# An antibody Fv against a LysR family transcriptional regulator

The target was a LysR family transcriptional regulator from Enterobacteriaceae.

Target sequence: AQQNILALLHTFETAALHMSFTKAATTLSLTQGAVSQRMRSLESMLGFRLFIRMTRKLQLTDEGERLLSVLAFSLKRISDE

Starting Fv, numbered sequentially along each chain: VH: EVKLLESGPGLVAPSESLSITCTISGFERSYRGVSWIRQPPGKGLEWLGVIYSEGHKAFNSLFKSRLSITRDNSKSQVFLEMDSLQTDDTAMYYCAKMLMVQTNSYWGQGTSVTVSS VL: EIVMTQSPKFMSTSIGDRVNITCKATQNVGQYLTWYQQKPGQSPQALIFLTSKRATGVPARFTGSGSGTDFTLTINNVKSEDLADYFCLQQYSLQNTFGSGTKLEIK

Backbone model:
Amino acid sequence: AQQNILALLHTFETAALHMSFTKAATTLSLTQGAVSQRMRSLESMLGFRLFIRMTRKLQLTDEGERLLSVLAFSLKRISDE
Amino acid sequence: EVKLLESGPGLVAPSESLSITCTISGFERSYRGVSWIRQPPGKGLEWLGVIYSEGHKAFNSLFKSRLSITRDNSKSQVFLEMDSLQTDDTAMYYCAKMLMVQTNSYWGQGTSVTVSS
Amino acid sequence: EIVMTQSPKFMSTSIGDRVNITCKATQNVGQYLTWYQQKPGQSPQALIFLTSKRATGVPARFTGSGSGTDFTLTINNVKSEDLADYFCLQQYSLQNTFGSGTKLEIK
């Protein structure tokens, strides 16, 4: 089923704040696999990578950093409305 | 290891323009945009703006009408231009890669700009 | 625009003391609060990001706390090398803003 892009963006913000799909999964009451799949789906929808997945490290791409900067304010504003 | 180095004119006459180059070297998997910050002598830090690798920009609204930030990815350089300088634009000017969510930030050593006749 | 106000503006303290520096935002910035240290003659260096996470190499005596609009940097067991200016930075909005700054002197 298609996922709501707002839910995917919220998942992204949570994952970025933890820099850990496992910790984001705990916060969101999801499995790590579900978080990982949501992030792959979001990246596919956007057409660019948000994360670099390294052996012992998760990092944001430049595009990921920029998206997070936009989302921090925008998601709060949407939620408030 | 990421390093940033500012190169600017040092001395600028009032009403003239400022141009500063930030040269970035080292490991290029930066995960943040390149920001410009200035610090007038004895005063605090002022965020001027940011440019991301894909060219998106944001500016401090107080300076937006006088600022231009551009980049040349082939040279790993970012440029700050500011018009109509006055003496209160005297400051140390920094370029930086600032972290939001990651453990390190990288700042240049700064370049001093004095606006004086 | 989001204004960040720091308190105190100036503080003189003794080695071994505990120091609290506060930063107050005019609106909720979530967790997007970074603390910077600037030693005399040096570029700023990050101490704490996302309110409470220490940057690489930062001693455990530096801790950050708070949320929303009220944030605190705590320096436990102050050492002579902690003589510096301290700045908070919000990165919640696209236009980032630094706090007004706190000068810490050791004595």

Nothing was measured in a lab: the structures and the outcomes alike came from computer predictions.

## The heavy loops at target Arg66 and Leu68

Trial 1 made two replacements, heavy Y52R and V101P. Tyr52 had rested against target Arg66, and Val101 against the target's hydrophobic Met19, Leu60 and Leu68. The pair ranked worse than the starting design, which remained the template, the design to beat. Neither new residue could be placed reliably. Arginine may have been repelled by Arg66, or proline may have strained the loop.

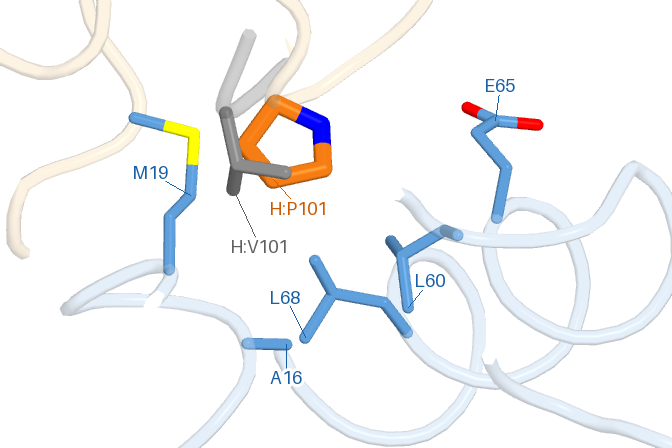
Heavy V101P near target Met19, Leu60 and Leu68, with the old side chain gray, the new one orange and the target's residues blue. Dashes in these pictures mark polar contacts in a single prediction; some don't hold up in repeat predictions, and the text doesn't count them.

Trial 2 took the same tyrosine and valine, with the same partners, and made heavy Y52Q and V101G. The predicted effect was negative, and again the pose was uncertain. Giving up an aromatic ring and a branched side chain plausibly removed too much nonpolar surface, though we could not apportion the loss.

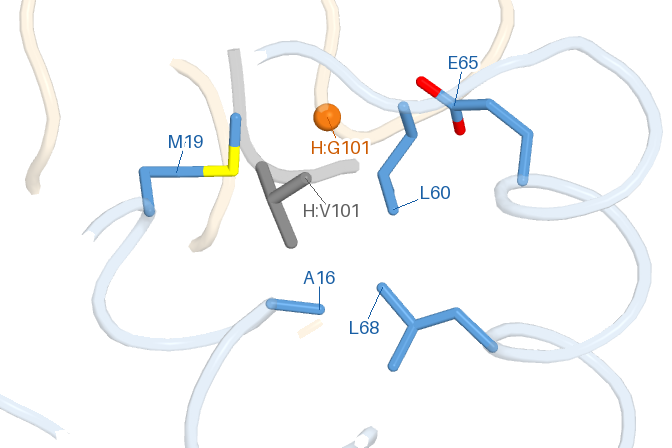
Heavy V101G with target Met19, Leu60 and Leu68.

In trial 3, heavy V101M alone changed the residue facing target Met19, Leu60 and Leu68. Predicted binding was weaker, with no trustworthy pose to inspect. Methionine is hydrophobic too, but long and flexible, so valine's compact shape probably mattered as well as its oily character.

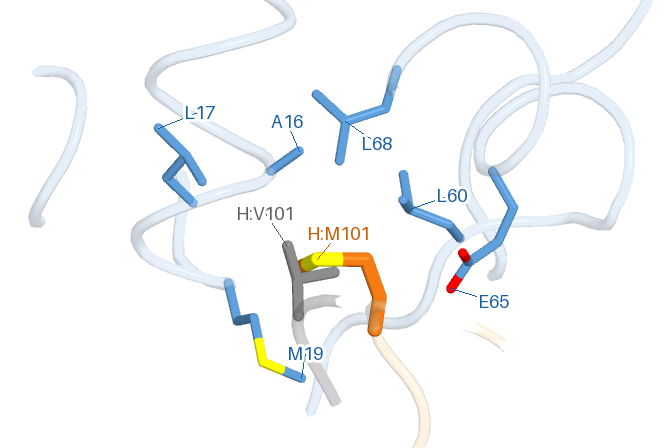
Heavy V101M among target Met19, Leu60 and Leu68.

## The third loops along target Glu65 to Lys76

Trial 4 took us to light L94K, where leucine had lain against target Ser69 and Val70. The ranking was essentially unchanged, and the template stayed. The lysine's placement was too doubtful to interpret, but the leucine did not seem essential.

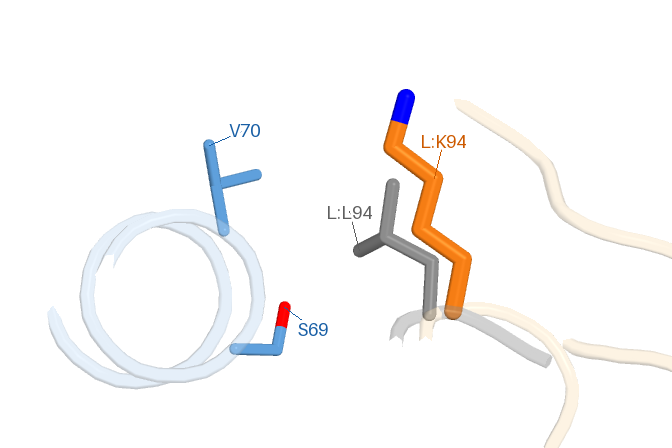
Light L94K beside target Ser69 and Val70.

Trial 5 combined light Y92F and L94Q. Tyr92 had covered target Ala72, Phe73 and Lys76, while Leu94 had met Ser69 and Val70. This design ranked better and became the template. Phe92 kept the tyrosine's partners, and Gln94 touched only Val70. The ring apparently needed no hydroxyl on this largely nonpolar surface, and glutamine may have suited a partly exposed edge. Neither replacement could be credited alone.

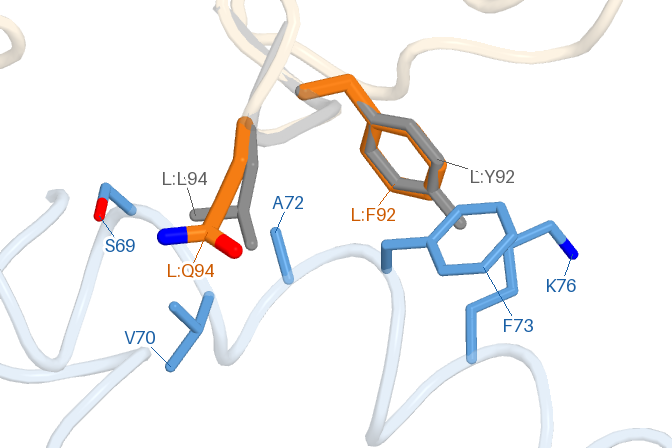
Light Y92F and L94Q along target Ser69, Val70, Ala72, Phe73 and Lys76.

Trial 6 tested heavy L99T, at a leucine that had only grazed target Glu65. The predicted effect was positive, so the threonine was carried forward. It made no lasting contact with the target, and two other heavy residues lost hydrogen bonds: Tyr52 to target Ser69, and the Met100 backbone to target Glu65. The contacts did not explain the gain.

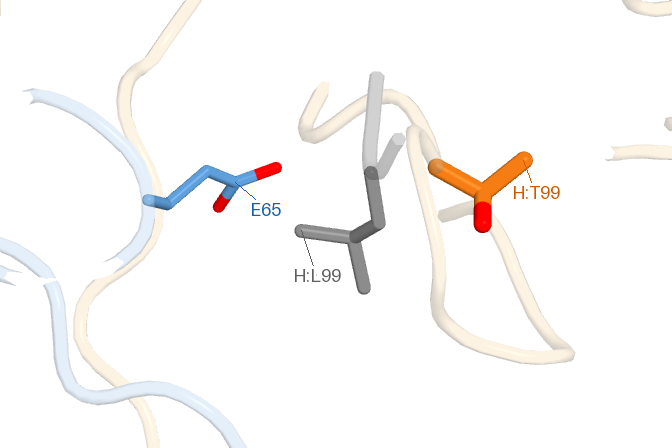
Heavy L99T near target Glu65.

For trial 7, the replacement was light S93T, at a serine with no consistent partner on the target. Predicted binding was stronger, and this became the new template. Thr93 now leaned on target Phe73. Threonine keeps serine's hydroxyl and adds a methyl group, which probably offered the aromatic ring a little more nonpolar surface.

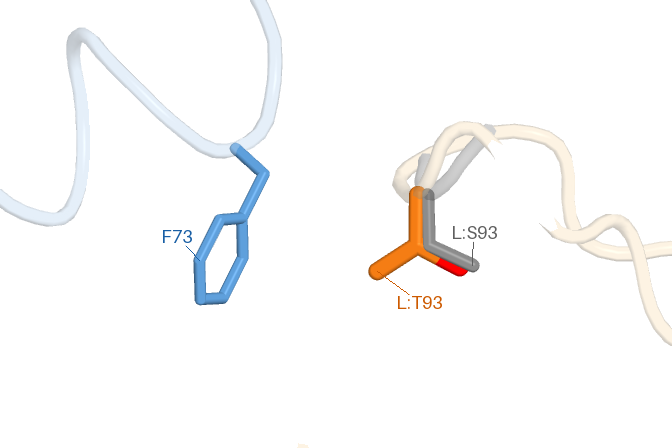
Light S93T next to target Phe73.

Trial 8 introduced heavy V101T, putting a hydroxyl in place of one methyl of the valine that touched target Met19, Leu60 and Leu68. It ranked worse, and valine stayed. Thr101 still reached Met19 and Leu60 and hydrogen-bonded to target Glu65, but it let go of Leu68. Light Lys53 also lost its hydrogen bond to the backbone of target Leu17, and light Gln94 left target Val70. With the shape nearly unchanged, polarity was the likely problem: a new hydrogen bond did not seem to repay the lost hydrophobic contact.

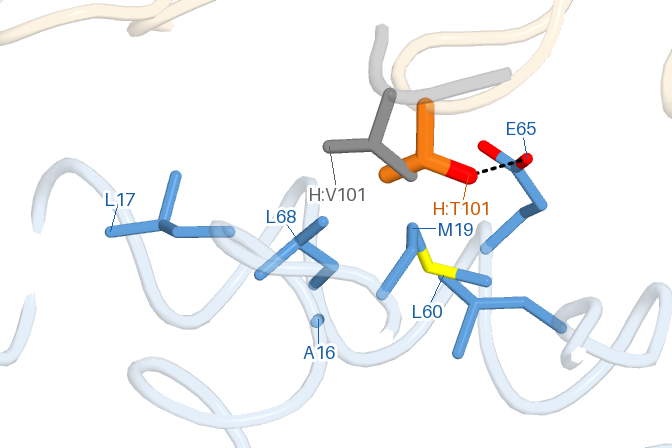
Heavy V101T with target Met19, Leu60, Glu65 and Leu68.

## Around target Asp62 and Leu17

Trial 9 paired heavy G33S with Y52W. Gly33 had hydrogen-bonded through its backbone to target Asp62, and Tyr52 had sat against Asp62 and Arg66. The design ranked far better, and both replacements entered the template. Ser33 preserved the backbone bond, while Trp52 kept the tyrosine's partners and extended to target Ser69.

Nearby, heavy Arg32 gained a hydrogen bond to the backbone of target Leu60, contact with Asp62 and a salt bridge to Glu65, although light Gln94 lost touch with target Val70. The larger ring may have covered the helix more fully, and serine may have steadied the loop carrying Arg32. The gain belonged to the pair.

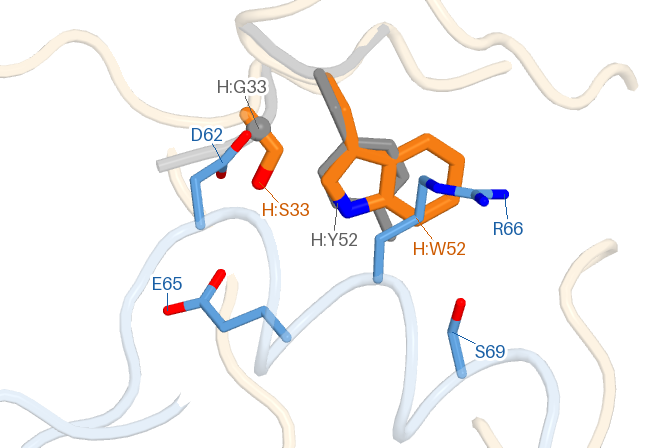
Heavy G33S and Y52W facing target Asp62, Glu65, Arg66 and Ser69.

Trial 10 brought together heavy S33R and light L50W. Ser33 had supplied that backbone bond to target Asp62, and Leu50 had rested on target Leu17. Predicted binding was much weaker, and neither was kept. Arg33 held the backbone bond and formed a salt bridge with target Glu65, and Trp50 still touched Leu17. However, heavy Lys97 lost its own salt bridge to Glu65, and heavy Val101 came away from target Met19 and Leu60. The arginine may simply have displaced an existing partner, and either bulky side chain could have unseated the valine.

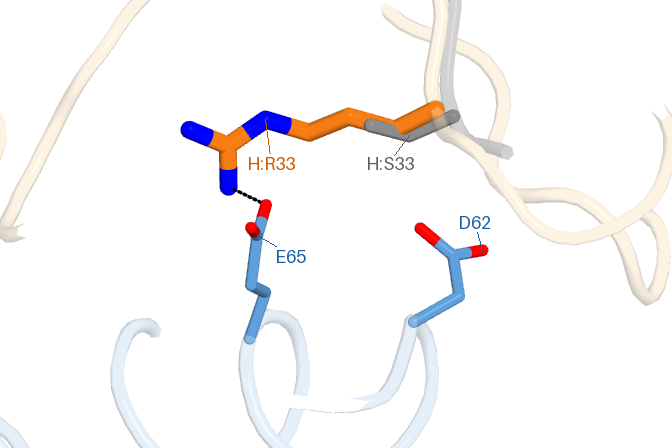
Heavy S33R near target Asp62 and Glu65.

Trial 11 changed only the leucine on target Leu17, with light L50M. The predicted effect was negative, so the template stood. Met50 maintained the contact, but light Gln31 slipped off Leu17, and light Phe92 lost a backbone-to-backbone hydrogen bond with target Phe73. Leucine's size and branching may have seated the light chain in a way that neither methionine nor tryptophan reproduced.

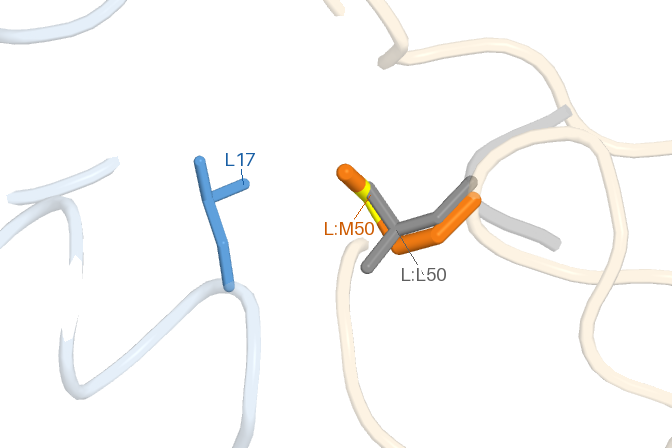
Light L50M against target Leu17.

## The second heavy loop at target Asp62, Glu63 and Arg66

Trial 12 was heavy S53G. The serine had nestled against target Asp62, hydrogen-bonding through both backbone and side chain. The predicted effect was neutral, and the template kept serine. Gly53 retained only the backbone bond, suggesting that the hydroxyl added little, perhaps because water could serve the aspartate about as well.

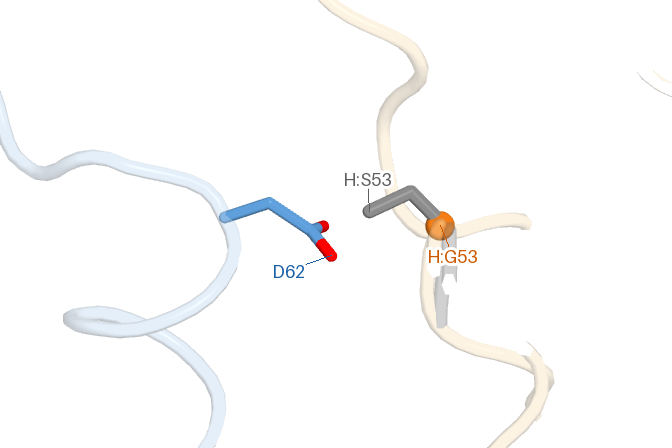
Heavy S53G beside target Asp62.

In trial 13, heavy H56Q replaced a histidine lying against target Arg66. The design ranked about level with the template and was not adopted. Gln56 made the same contact, while heavy Arg32 no longer pressed on target Asp62. Either medium-sized polar side chain seemed adequate here.

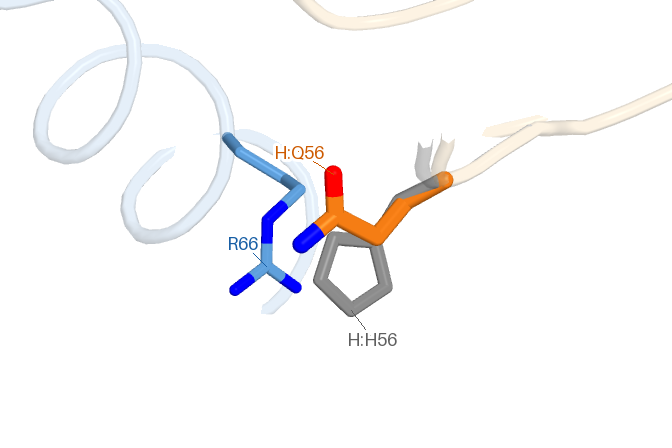
Heavy H56Q alongside target Arg66.

Trial 14 joined heavy Y31N and E54Y, at residues that each only brushed target Asp62 in the template. Predicted binding hardly moved, and the template was retained. Asn31 stayed marginal, whereas Tyr54 lay against target Glu63 and hydrogen-bonded to it. Meanwhile, heavy Arg32 eased away from target Asp62, and light Phe92 lost its backbone bond to target Phe73. Gains and losses may have cancelled.

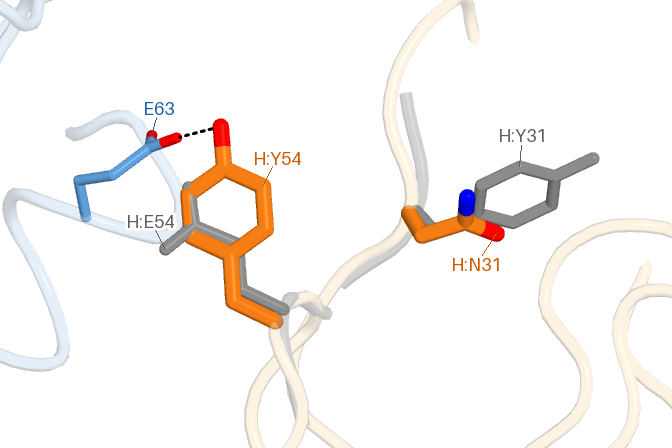
Heavy E54Y and Y31N, with target Glu63.

## Where both chains meet target Leu17 and Leu68

Trial 15 made heavy V101L and light Y32H. In the template, Val101 had fitted among target Ala16, Leu17, Met19, Leu60 and Leu68. Tyr32 had hydrogen-bonded to target Glu13 and touched Leu17, Leu68 and Ala72. The pair ranked far worse and was dropped. Leu101 lost Leu17, and His32 lost both Leu68 and the bond to Glu13.

Heavy Thr99 picked up target Glu65 and light Phe49 picked up target Met19, but heavy Arg32, heavy Gln102 and light Gln31 lost their packing with target Asp62, Met19 and Leu17, respectively. Leucine may have been too large for the site, and histidine too short to do the tyrosine's work, but their effects could not be separated.

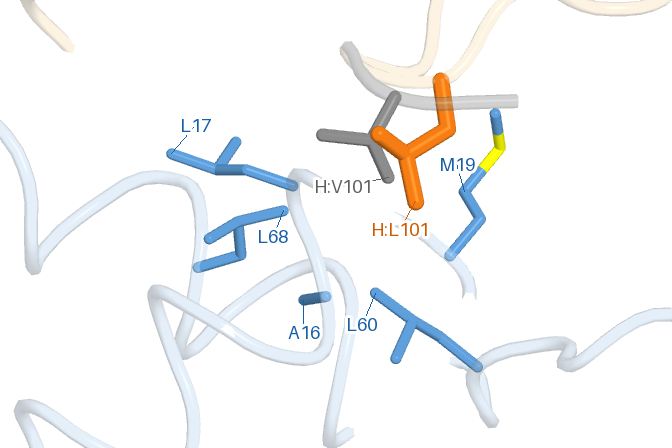
Heavy V101L among target Ala16, Leu17, Met19, Leu60 and Leu68.

## The interface as a whole

The best design was the template set in trial 9, carrying heavy G33S, Y52W and L99T with light Y92F, S93T and L94Q. It ranked far better than the start, and its interface was predicted with confidence.

Final sequence: VH: EVKLLESGPGLVAPSESLSITCTISGFERSYRSVSWIRQPPGKGLEWLGVIWSEGHKAFNSLFKSRLSITRDNSKSQVFLEMDSLQTDDTAMYYCAKMTMVQTNSYWGQGTSVTVSS VL: EIVMTQSPKFMSTSIGDRVNITCKATQNVGQYLTWYQQKPGQSPQALIFLTSKRATGVPARFTGSGSGTDFTLTINNVKSEDLADYFCLQQFTQQNTFGSGTKLEIK

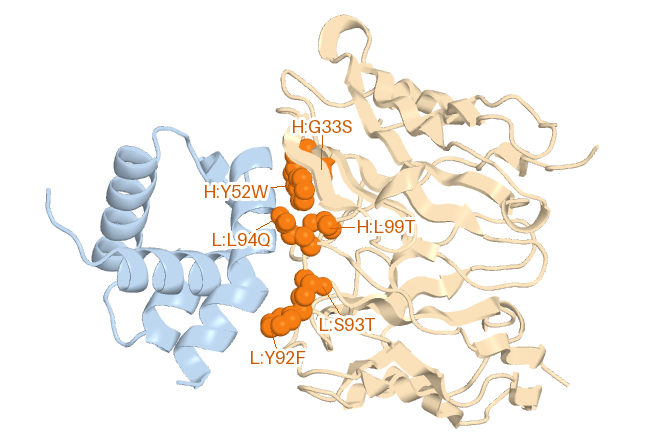
The whole final complex, with the target pale blue, the binder pale orange and the side chains that differ from the start as orange spheres.

On the hydrophobic patch around target Leu17, Met19, Leu60 and Leu68, the predictions favored a compact, nonpolar valine at heavy 101, flanked by heavy Met100, light Leu50 and light Tyr32, whose hydroxyl reached target Glu13. At target Phe73, they favored an aromatic ring at light 92 and threonine at light 93.

Along target Asp62 to Ser69, they favored tryptophan at heavy 52 together with a small serine at heavy 33. Backbone hydrogen bonds from heavy 33 and 53 held Asp62, while positively charged heavy Arg32 and Lys97 paired with Glu65. Heavy 31, 53, 54 and 56 and light 94 appeared more tolerant.

The changes to avoid, by these predictions, were a longer or more polar side chain at heavy 101 and methionine at light 50. Crowding another positive charge onto target Glu65, or giving up the aromatic ring at heavy 52 or the tyrosine at light 32, also looked unfavorable, though each was seen only in combination with another replacement.